Heavy- and light-chain mutations in an antibody Fv against a mycobacterial antibiotic biosynthesis monooxygenase

The target is an antibiotic biosynthesis monooxygenase from an unclassified Mycobacterium, possibly one domain of it: MPVTVMLELRLKPDAVQAARELMHRTLQDTREFDGNLRTEVLVDDDDEAHWLIYELWDTVEHDEAYRAFRAGEGKVTELPPLLAAPPVKTRYTASDI
The starting antibody Fv, heavy chain then light chain: VH: QVQLVQSGAELKKPGSSVKVSCKASGYTSTLVWFNWVKQAPGQGLEWIGRILPEDSRAHYNQDFKDKATLTVDKSTNTAYMELSSLRSEDTAVYYCARRENPKKYDWGQGTLVTVSS VL: DIQMTQSPSTLSASVGDRVTITCKASENVYGLLSWYQQKPGKAPKLLIYGASNLFTGVPSRFSGSGSGTDFTLTISSLQPDDFATYYCGQSVRVPATFGQGTKVEVK

Here is the predicted structure of the unmutated complex.
Amino acid sequence: MPVTVMLELRLKPDAVQAARELMHRTLQDTREFDGNLRTEVLVDDDDEAHWLIYELWDTVEHDEAYRAFRAGEGKVTELPPLLAAPPVKTRYTASDI
Amino acid sequence: QVQLVQSGAELKKPGSSVKVSCKASGYTSTLVWFNWVKQAPGQGLEWIGRILPEDSRAHYNQDFKDKATLTVDKSTNTAYMELSSLRSEDTAVYYCARRENPKKYDWGQGTLVTVSS
Amino acid sequence: DIQMTQSPSTLSASVGDRVTITCKASENVYGLLSWYQQKPGKAPKLLIYGASNLFTGVPSRFSGSGSGTDFTLTISSLQPDDFATYYCGQSVRVPATFGQGTKVEVK
Repeated sequence: MPVTVMLELRLKPDAVQAARELMHRTLQDTREFDGNLRTEVLVDDDDEAHWLIYELWDTVEHDEAYRAFRAGEGKVTELPPLLAAPPVKTRYTASDI
Repeated sequence: QVQLVQSGAELKKPGSSVKVSCKASGYTSTLVWFNWVKQAPGQGLEWIGRILPEDSRAHYNQDFKDKATLTVDKSTNTAYMELSSLRSEDTAVYYCARRENPKKYDWGQGTLVTVSS
Repeated sequence: DIQMTQSPSTLSASVGDRVTITCKASENVYGLLSWYQQKPGKAPKLLIYGASNLFTGVPSRFSGSGSGTDFTLTISSLQPDDFATYYCGQSVRVPATFGQGTKVEVK
């Protein structure tokens, strides 16, 4: 059952270009991780330092495996210094509404 | 249910190329990867790469990046693998495989490609 | 690349035996480990996914266990249909990789 993850990033204003470069590399790994069906970076039209990373995962288990990877061996240690606030992750399941 | 039907066996000369097809029949989603796997005679399984019909995004085993090219026809849900500059070590059975969900995983019947002078 | 190492490479067994095959990954595969059965001249068939989930139609004598880097396939009472080669595989990161295979043959 596919699940959608939205990862909200609030960047420091002077870190946008560094974050762009970092996330370009980082999301390459994300897109190659088992179960990733799509990953897109959405930039707020009114705030270039406010991003939503849209991720589509094949199953909840694939999302959880990816998060465990990023909590351990795949930790992106360069990201926290670029953030103005902690990332916010929310997982959704498609509704029939 | 979904079945994967591959094109028939190929006998090729060194230096030529071959294109193997894998058609998914039955109900299928475009958000399901086609995987390609090589099995040389008497050997184990070696992953070549995968392609997603939804957007044609492909990922390759680096060992095959100069050997294999993956394409897909979204409208017919048919994946293709082209092997270039064939050599004798390319002689193998080539499988395609798909997992539509955890309960529905299928392999094609395999395509024997023989490269000999 | 994540290397998958199976043990043993060959196993001789009799009908009724309990058979255990191990698979060790060089890195954590986060429980996303599959087991396949292959008979000569045939395509592989999925037995176990997610380390321990039995694929549809697979007999209950097959079971999988393990986590992190260490995984086991068990056949509780070997049947004549179970003489085959078994592979573990991961697709957690590109490239997907398989163990070298374990041939289960008649003692």

Every structure and every effect described here was computed from models of the complex; nothing was measured at the bench. Antibody residues are numbered sequentially along each chain.

1. The first design combined two mutations, heavy E54D in CDR-H2 and light S91P in CDR-L3. Predicted binding was stronger than for the starting antibody, so both were carried forward in a new incumbent. Heavy E54 had formed a salt bridge with target R38, and the shorter D54 kept it. Light S91 had hydrogen-bonded to target D34, a loop residue; P91 gave that up and rested against D34 instead. The likeliest reading is that a compact, rigid residue suits this spot, but the two mutations were not separated.

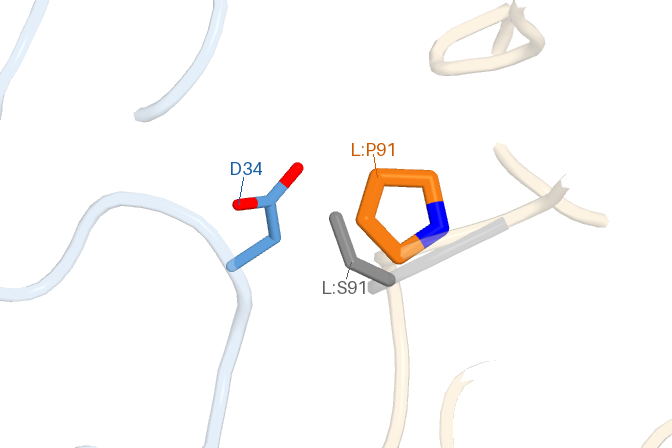
Light S91P beside target D34, with the old side chain in gray, the new one in orange and the target residue in blue. Each close-up shows one of several predicted models, with close polar atoms joined by dashes; the text follows the consensus of the predictions, so the two can differ.

2. The second design carried light Y30T in CDR-L1. It was predicted to bind far worse, and the incumbent stayed. Y30 had lain against A65, A68 and F69 on a target helix. With T30 the model no longer placed the antibody reliably, so no replacement contacts can be read. Threonine is much smaller and has no aromatic ring, which probably left this greasy patch poorly covered.

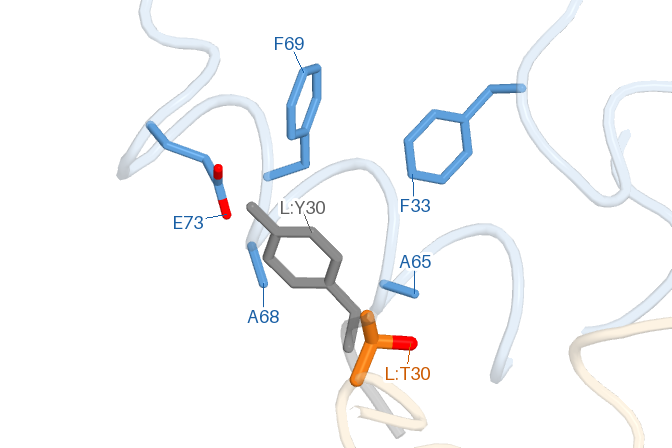
Light Y30T, with target residues F33, A65, A68, F69 and E73.

3. Next came light N28R together with light L32K, both in CDR-L1. The pair ranked far lower than the incumbent and was dropped. N28 had made only marginal contact with target E73, while L32 had packed against D34, H62 and A65. Neither new side chain had a dependable position in the model. Putting a charged lysine where leucine had made nonpolar contact is a plausible cause, though the pair does not show which mutation did the damage.

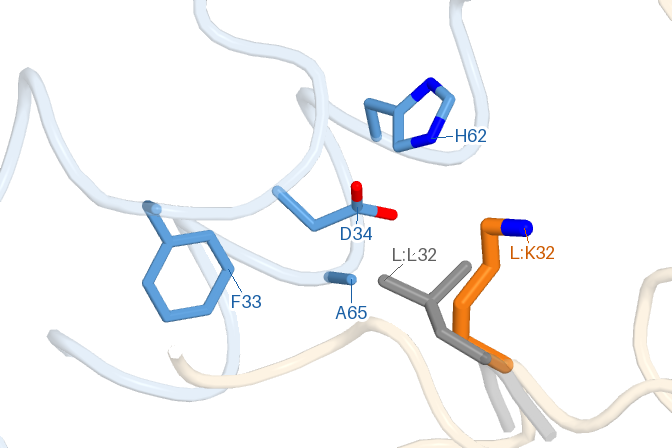
Light L32K, with target residues F33, D34, H62 and A65.

4. Light P91R, in CDR-L3, was tested alone. Predicted binding was far weaker, so P91 remained. In the incumbent, P91 sat against target D34. An arginine there might have been expected to attract the aspartate's negative charge, yet the modelled complex lost its defined arrangement. The bulk of arginine, in a place that had held only serine or proline, may have outweighed any benefit from charge.

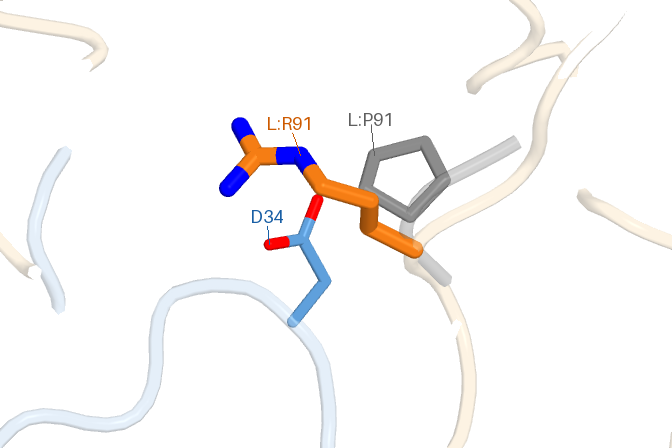
Light P91R, with target residue D34.

5. Heavy L31Y, in CDR-H1, made up the fifth design. The mutation was predicted to weaken binding greatly, and L31 was kept. The leucine had only grazed L37 and L56, two residues on target strands, so its contacts alone would not have suggested so large an effect. No trustworthy placement emerged for Y31. Tyrosine is bulkier and carries a polar hydroxyl, either of which may fit poorly beside these leucines.

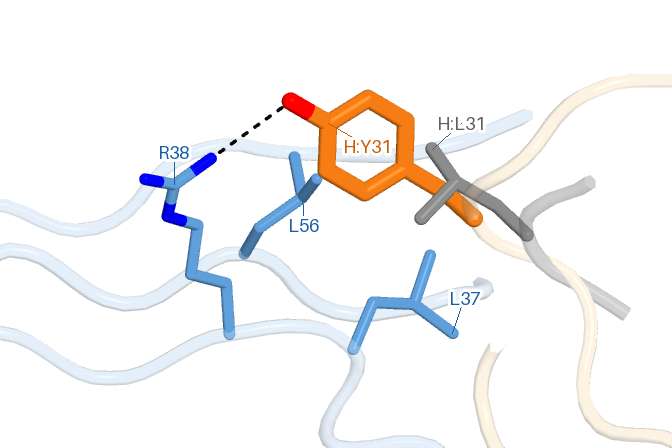
Heavy L31Y, with target residues L37, R38 and L56.

6. This design joined heavy R50P in CDR-H2 to light V92A in CDR-L3. It ranked far below the incumbent, which was retained. The R50 side chain had hydrogen-bonded to the backbone of target E32. V92 had packed on F33 and paired with D34 through a backbone-to-backbone hydrogen bond. The computed interface became too uncertain to interpret. Proline cannot supply arginine's side-chain hydrogen bond, and that loss may have contributed, but the share due to V92A is unknown.

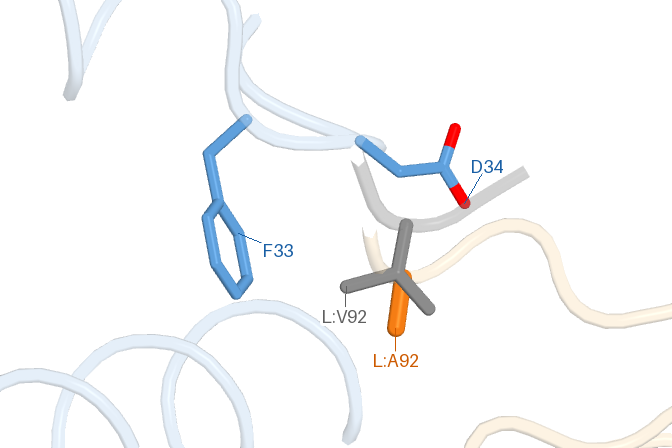
Light V92A, with target residues F33 and D34.

7. Heavy R99M, in CDR-H3, was the only mutation in the seventh design. It was predicted to bind worse, though without the collapse seen in several others, and R99 stayed. R99 had formed salt bridges with D34 and D58 and a hydrogen bond to H62. M99 made no lasting contact with the target. Nearby heavy-chain residues compensated in part: the backbone of E100 hydrogen-bonded to H62, while N101 hydrogen-bonded to D58 and packed on it. Those gains apparently did not replace a positive charge facing two aspartates.

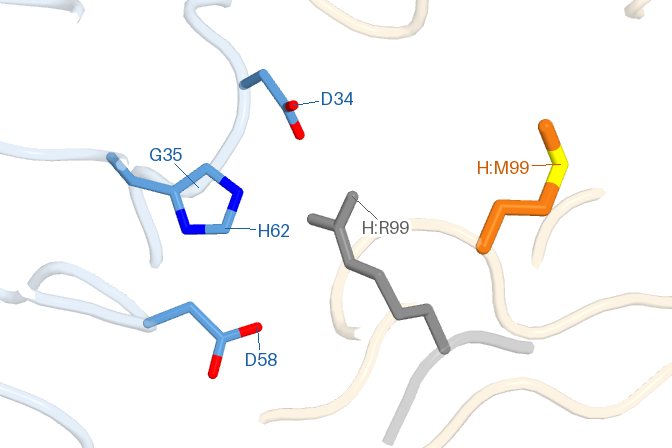
Heavy R99M, with target residues D34, G35, D58 and H62.

8. Heavy R50K in CDR-H2 was paired with light V94Y in CDR-L3. Predicted binding was much weaker, and neither mutation was kept. R50 had reached the backbone of E32 with its side chain, and V94 had packed on the same target residue. Neither K50 nor Y94 settled into a position that could be trusted. Lysine retains the positive charge, so charge loss cannot be the reason; the added bulk of Y94 is one possibility, but the contacts do not settle it.

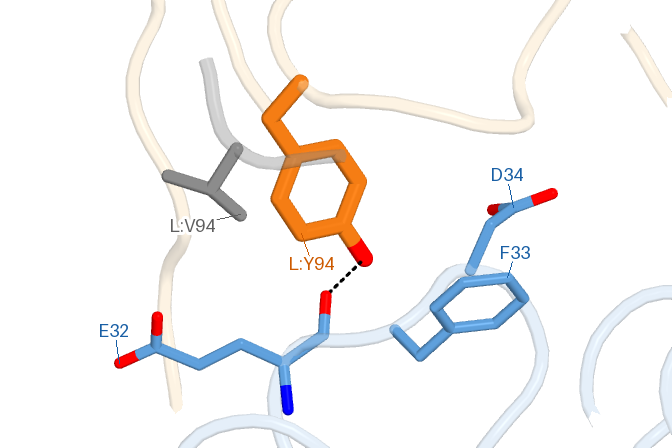
Light V94Y, with target residues E32, F33 and D34.

9. The ninth design carried heavy W33Y in CDR-H1 and light V92Y in CDR-L3. It was predicted to bind far worse than the incumbent and went no further. W33 had brushed N36 and L37, whereas V92 had packed on F33 and shared a backbone hydrogen bond with D34. The new complex had no reliable geometry. A large tyrosine in place of the compact valine may have crowded the light-chain side, although W33Y could equally have contributed.

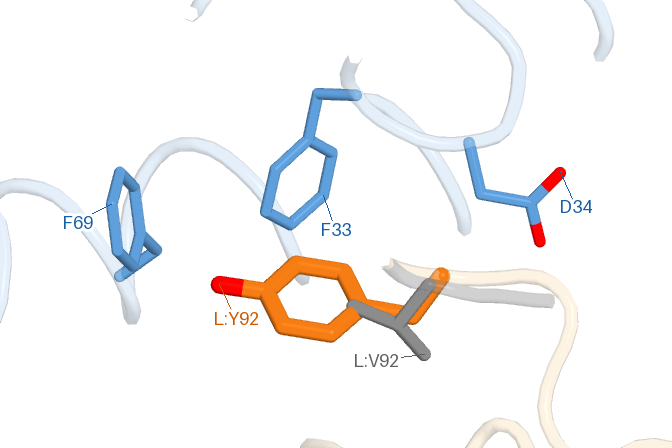
Light V92Y, with the variant laid onto the earlier design's pose and target residues F33, D34 and F69 drawn.

10. Light L32Q in CDR-L1 was combined with light P91Y in CDR-L3. The design ranked far lower, leaving the incumbent in place. L32 had packed on D34, H62 and A65, with P91 also against D34. After the change, the model could not fix either residue against the target. Glutamine is polar where leucine was not, and tyrosine is much larger than proline; either change could be responsible, and this design cannot tell them apart.

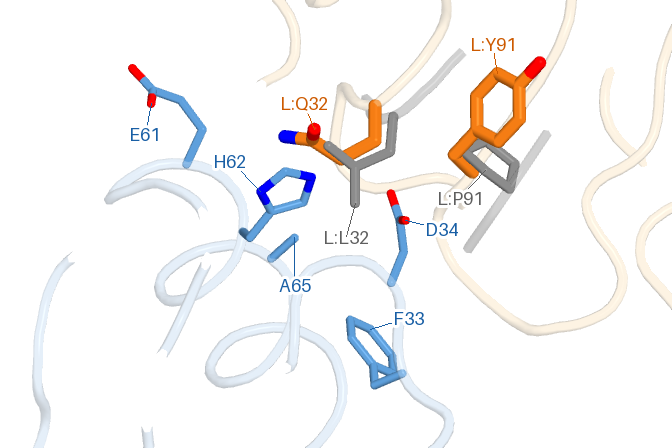
Light L32Q and P91Y, with target residues F33, D34, E61, H62 and A65.

11. Here light Y30H in CDR-L1 accompanied light R93V in CDR-L3. Together they were predicted to weaken binding greatly, so both original residues stayed. Y30 had covered A65, A68 and F69, and R93 had packed on F33 and F69. The prediction gave no settled interface for the variant. Histidine is aromatic but smaller and more polar than tyrosine, and valine is much shorter than arginine, so coverage around F69 may have suffered from either side.

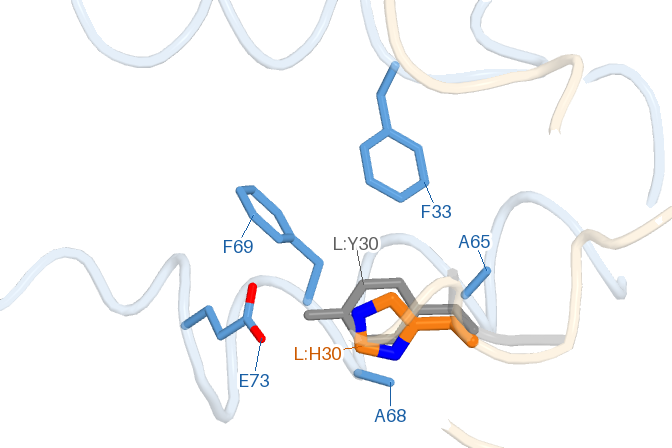
Light Y30H, with the variant laid onto the earlier design's pose and target residues F33, A65, A68, F69 and E73 drawn.

12. The twelfth design had one mutation, heavy P53L in CDR-H2. Predicted binding was far stronger, and L53 entered a new incumbent alongside D54 and P91. Neither the old proline nor the new leucine made steady contact with the target, and the hydrogen bond from heavy R99 to H62 was even lost. The contacts therefore do not explain the gain. An effect on the shape or flexibility of the loop is conceivable, but nothing here demonstrates it.

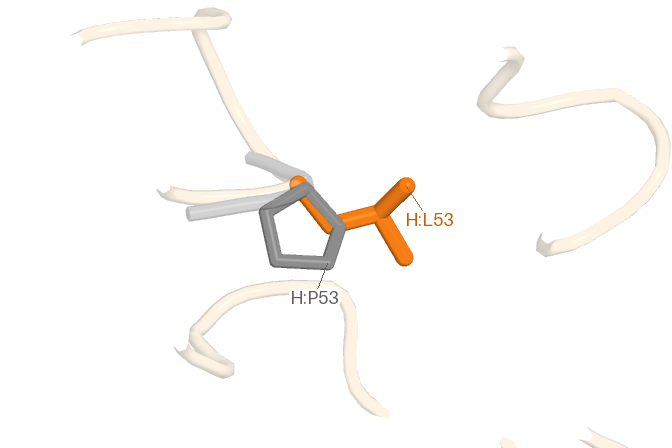
Heavy P53L, with no target residue close enough to be drawn.

13. Heavy R57W in CDR-H2 and heavy E100F in CDR-H3 were introduced together. The resulting design ranked far lower than the incumbent, so R57 and E100 were retained. The R57 side chain had hydrogen-bonded to the backbones of R31 and L37; E100 had made only slight contact with D58. The variant interface could not be modelled with confidence. Tryptophan is a poor substitute for arginine's several hydrogen-bonding groups, which may matter here, but E100F remains a possible contributor.

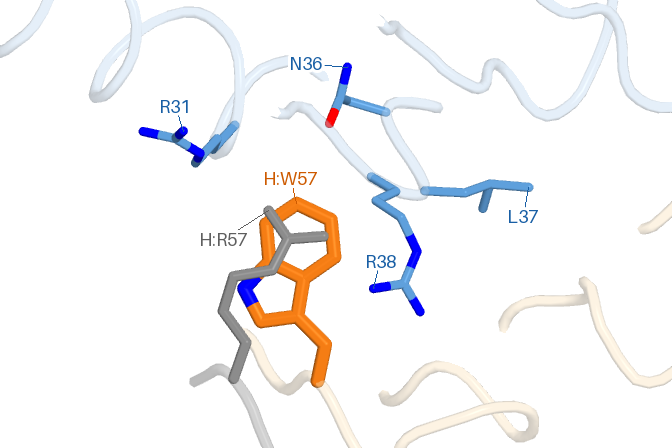
Heavy R57W, with target residues R31, N36, L37 and R38.

14. Heavy L52V in CDR-H2 was tried with light R93K in CDR-L3. Predicted binding was weaker, and neither mutation was adopted. L52 had lightly touched L37, and the smaller V52 lost that contact. R93 had packed on F33 and F69; K93 kept F69 and gained a salt bridge with E73, but let go of F33. The new charge pair evidently did not offset the losses, whichever mutation contributed more.

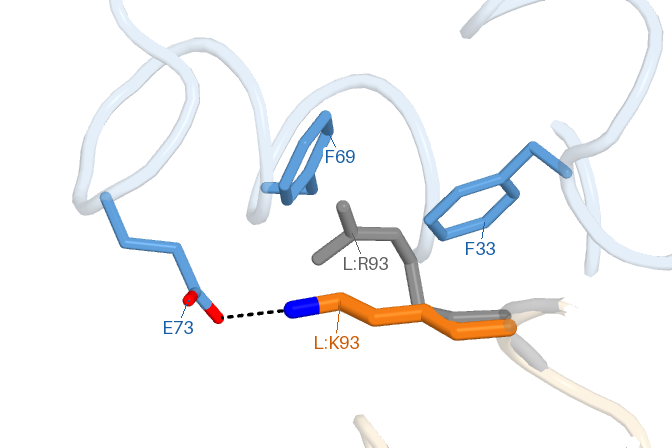
Light R93K, with target residues F33, F69 and E73.

15. Light L32W, in CDR-L1, was examined by itself. It was predicted to bind worse than the incumbent, and L32 remained. Leucine had packed on D34, H62 and A65, whereas W32 shifted onto E61 and H62. Heavy P102 also lost its packing on T59. Tryptophan is nonpolar enough for this patch but considerably larger, so its size probably disturbed the surrounding fit.

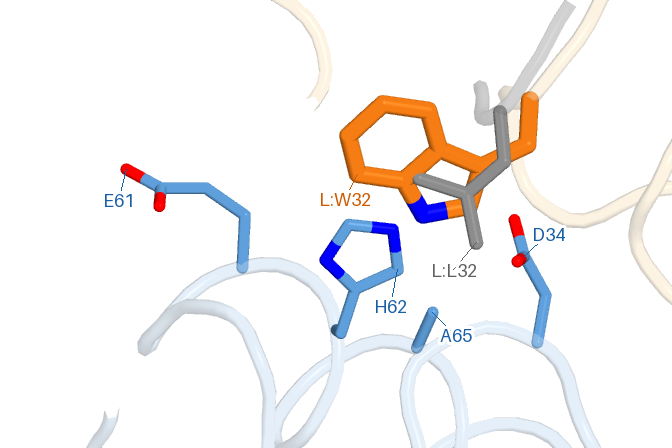
Light L32W, with target residues D34, E61, H62 and A65.

16. The last design brought together heavy L52F in CDR-H2 and light V29T in CDR-L1. Predicted binding was stronger, and both mutations were accepted. L52 had barely met L37, while F52 packed firmly on it. Heavy R99 also regained its hydrogen bond to H62. Position 29 made no steady target contact before or after. The larger aromatic surface against L37 offers a sensible explanation, but V29T was never tested separately.

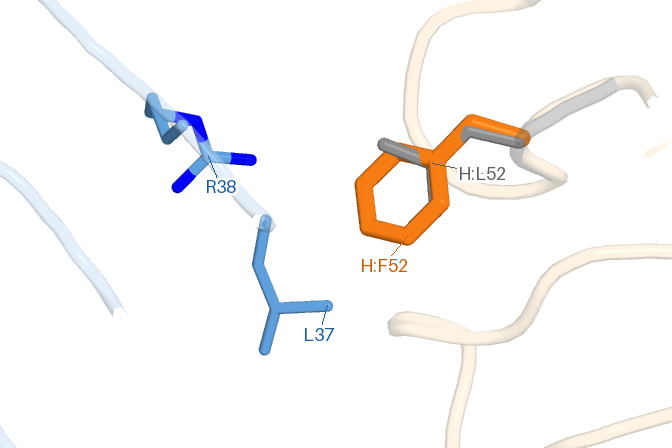
Heavy L52F, with target residues L37 and R38.

This sixteenth design was the best overall, and its predicted binding was far stronger than that of the starting antibody. It carries heavy L52F, P53L and E54D with light V29T and S91P: VH: QVQLVQSGAELKKPGSSVKVSCKASGYTSTLVWFNWVKQAPGQGLEWIGRIFLDDSRAHYNQDFKDKATLTVDKSTNTAYMELSSLRSEDTAVYYCARRENPKKYDWGQGTLVTVSS VL: DIQMTQSPSTLSASVGDRVTITCKASENTYGLLSWYQQKPGKAPKLLIYGASNLFTGVPSRFSGSGSGTDFTLTISSLQPDDFATYYCGQPVRVPATFGQGTKVEVK

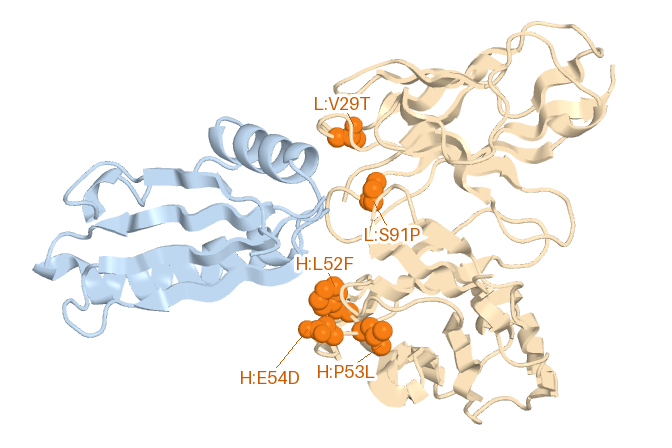
The whole final complex, with the target in pale blue, the antibody in pale orange and the side chains that differ from the start as orange spheres.

Taken together, the predictions favor a binder that meets this target with nonpolar surface on the light chain and well-placed charge on the heavy chain. Light Y30 should stay a large aromatic over A65, A68 and F69; threonine alone failed there, and histidine failed in a pair. Light L32 calls for a medium-sized nonpolar side chain: tryptophan alone was worse, and the designs with lysine or glutamine fared badly. Light position 91 favors compact proline beside D34, with arginine clearly disfavored and tyrosine doubtful.

On the heavy chain, R99 should keep its positive charge between D34 and D58, and an acidic residue at 54 can pair with R38. Arginine at 50 and 57 is the safer choice for reaching target backbone, though its replacements were tested only in pairs. Phenylalanine at 52 looks favorable against L37, with the same caution. L31 is best left alone, and L53 is worth keeping even though its benefit is unexplained. Light V92, R93 and V94 also merit caution, since every design that changed one of them was predicted to bind worse, always alongside another mutation.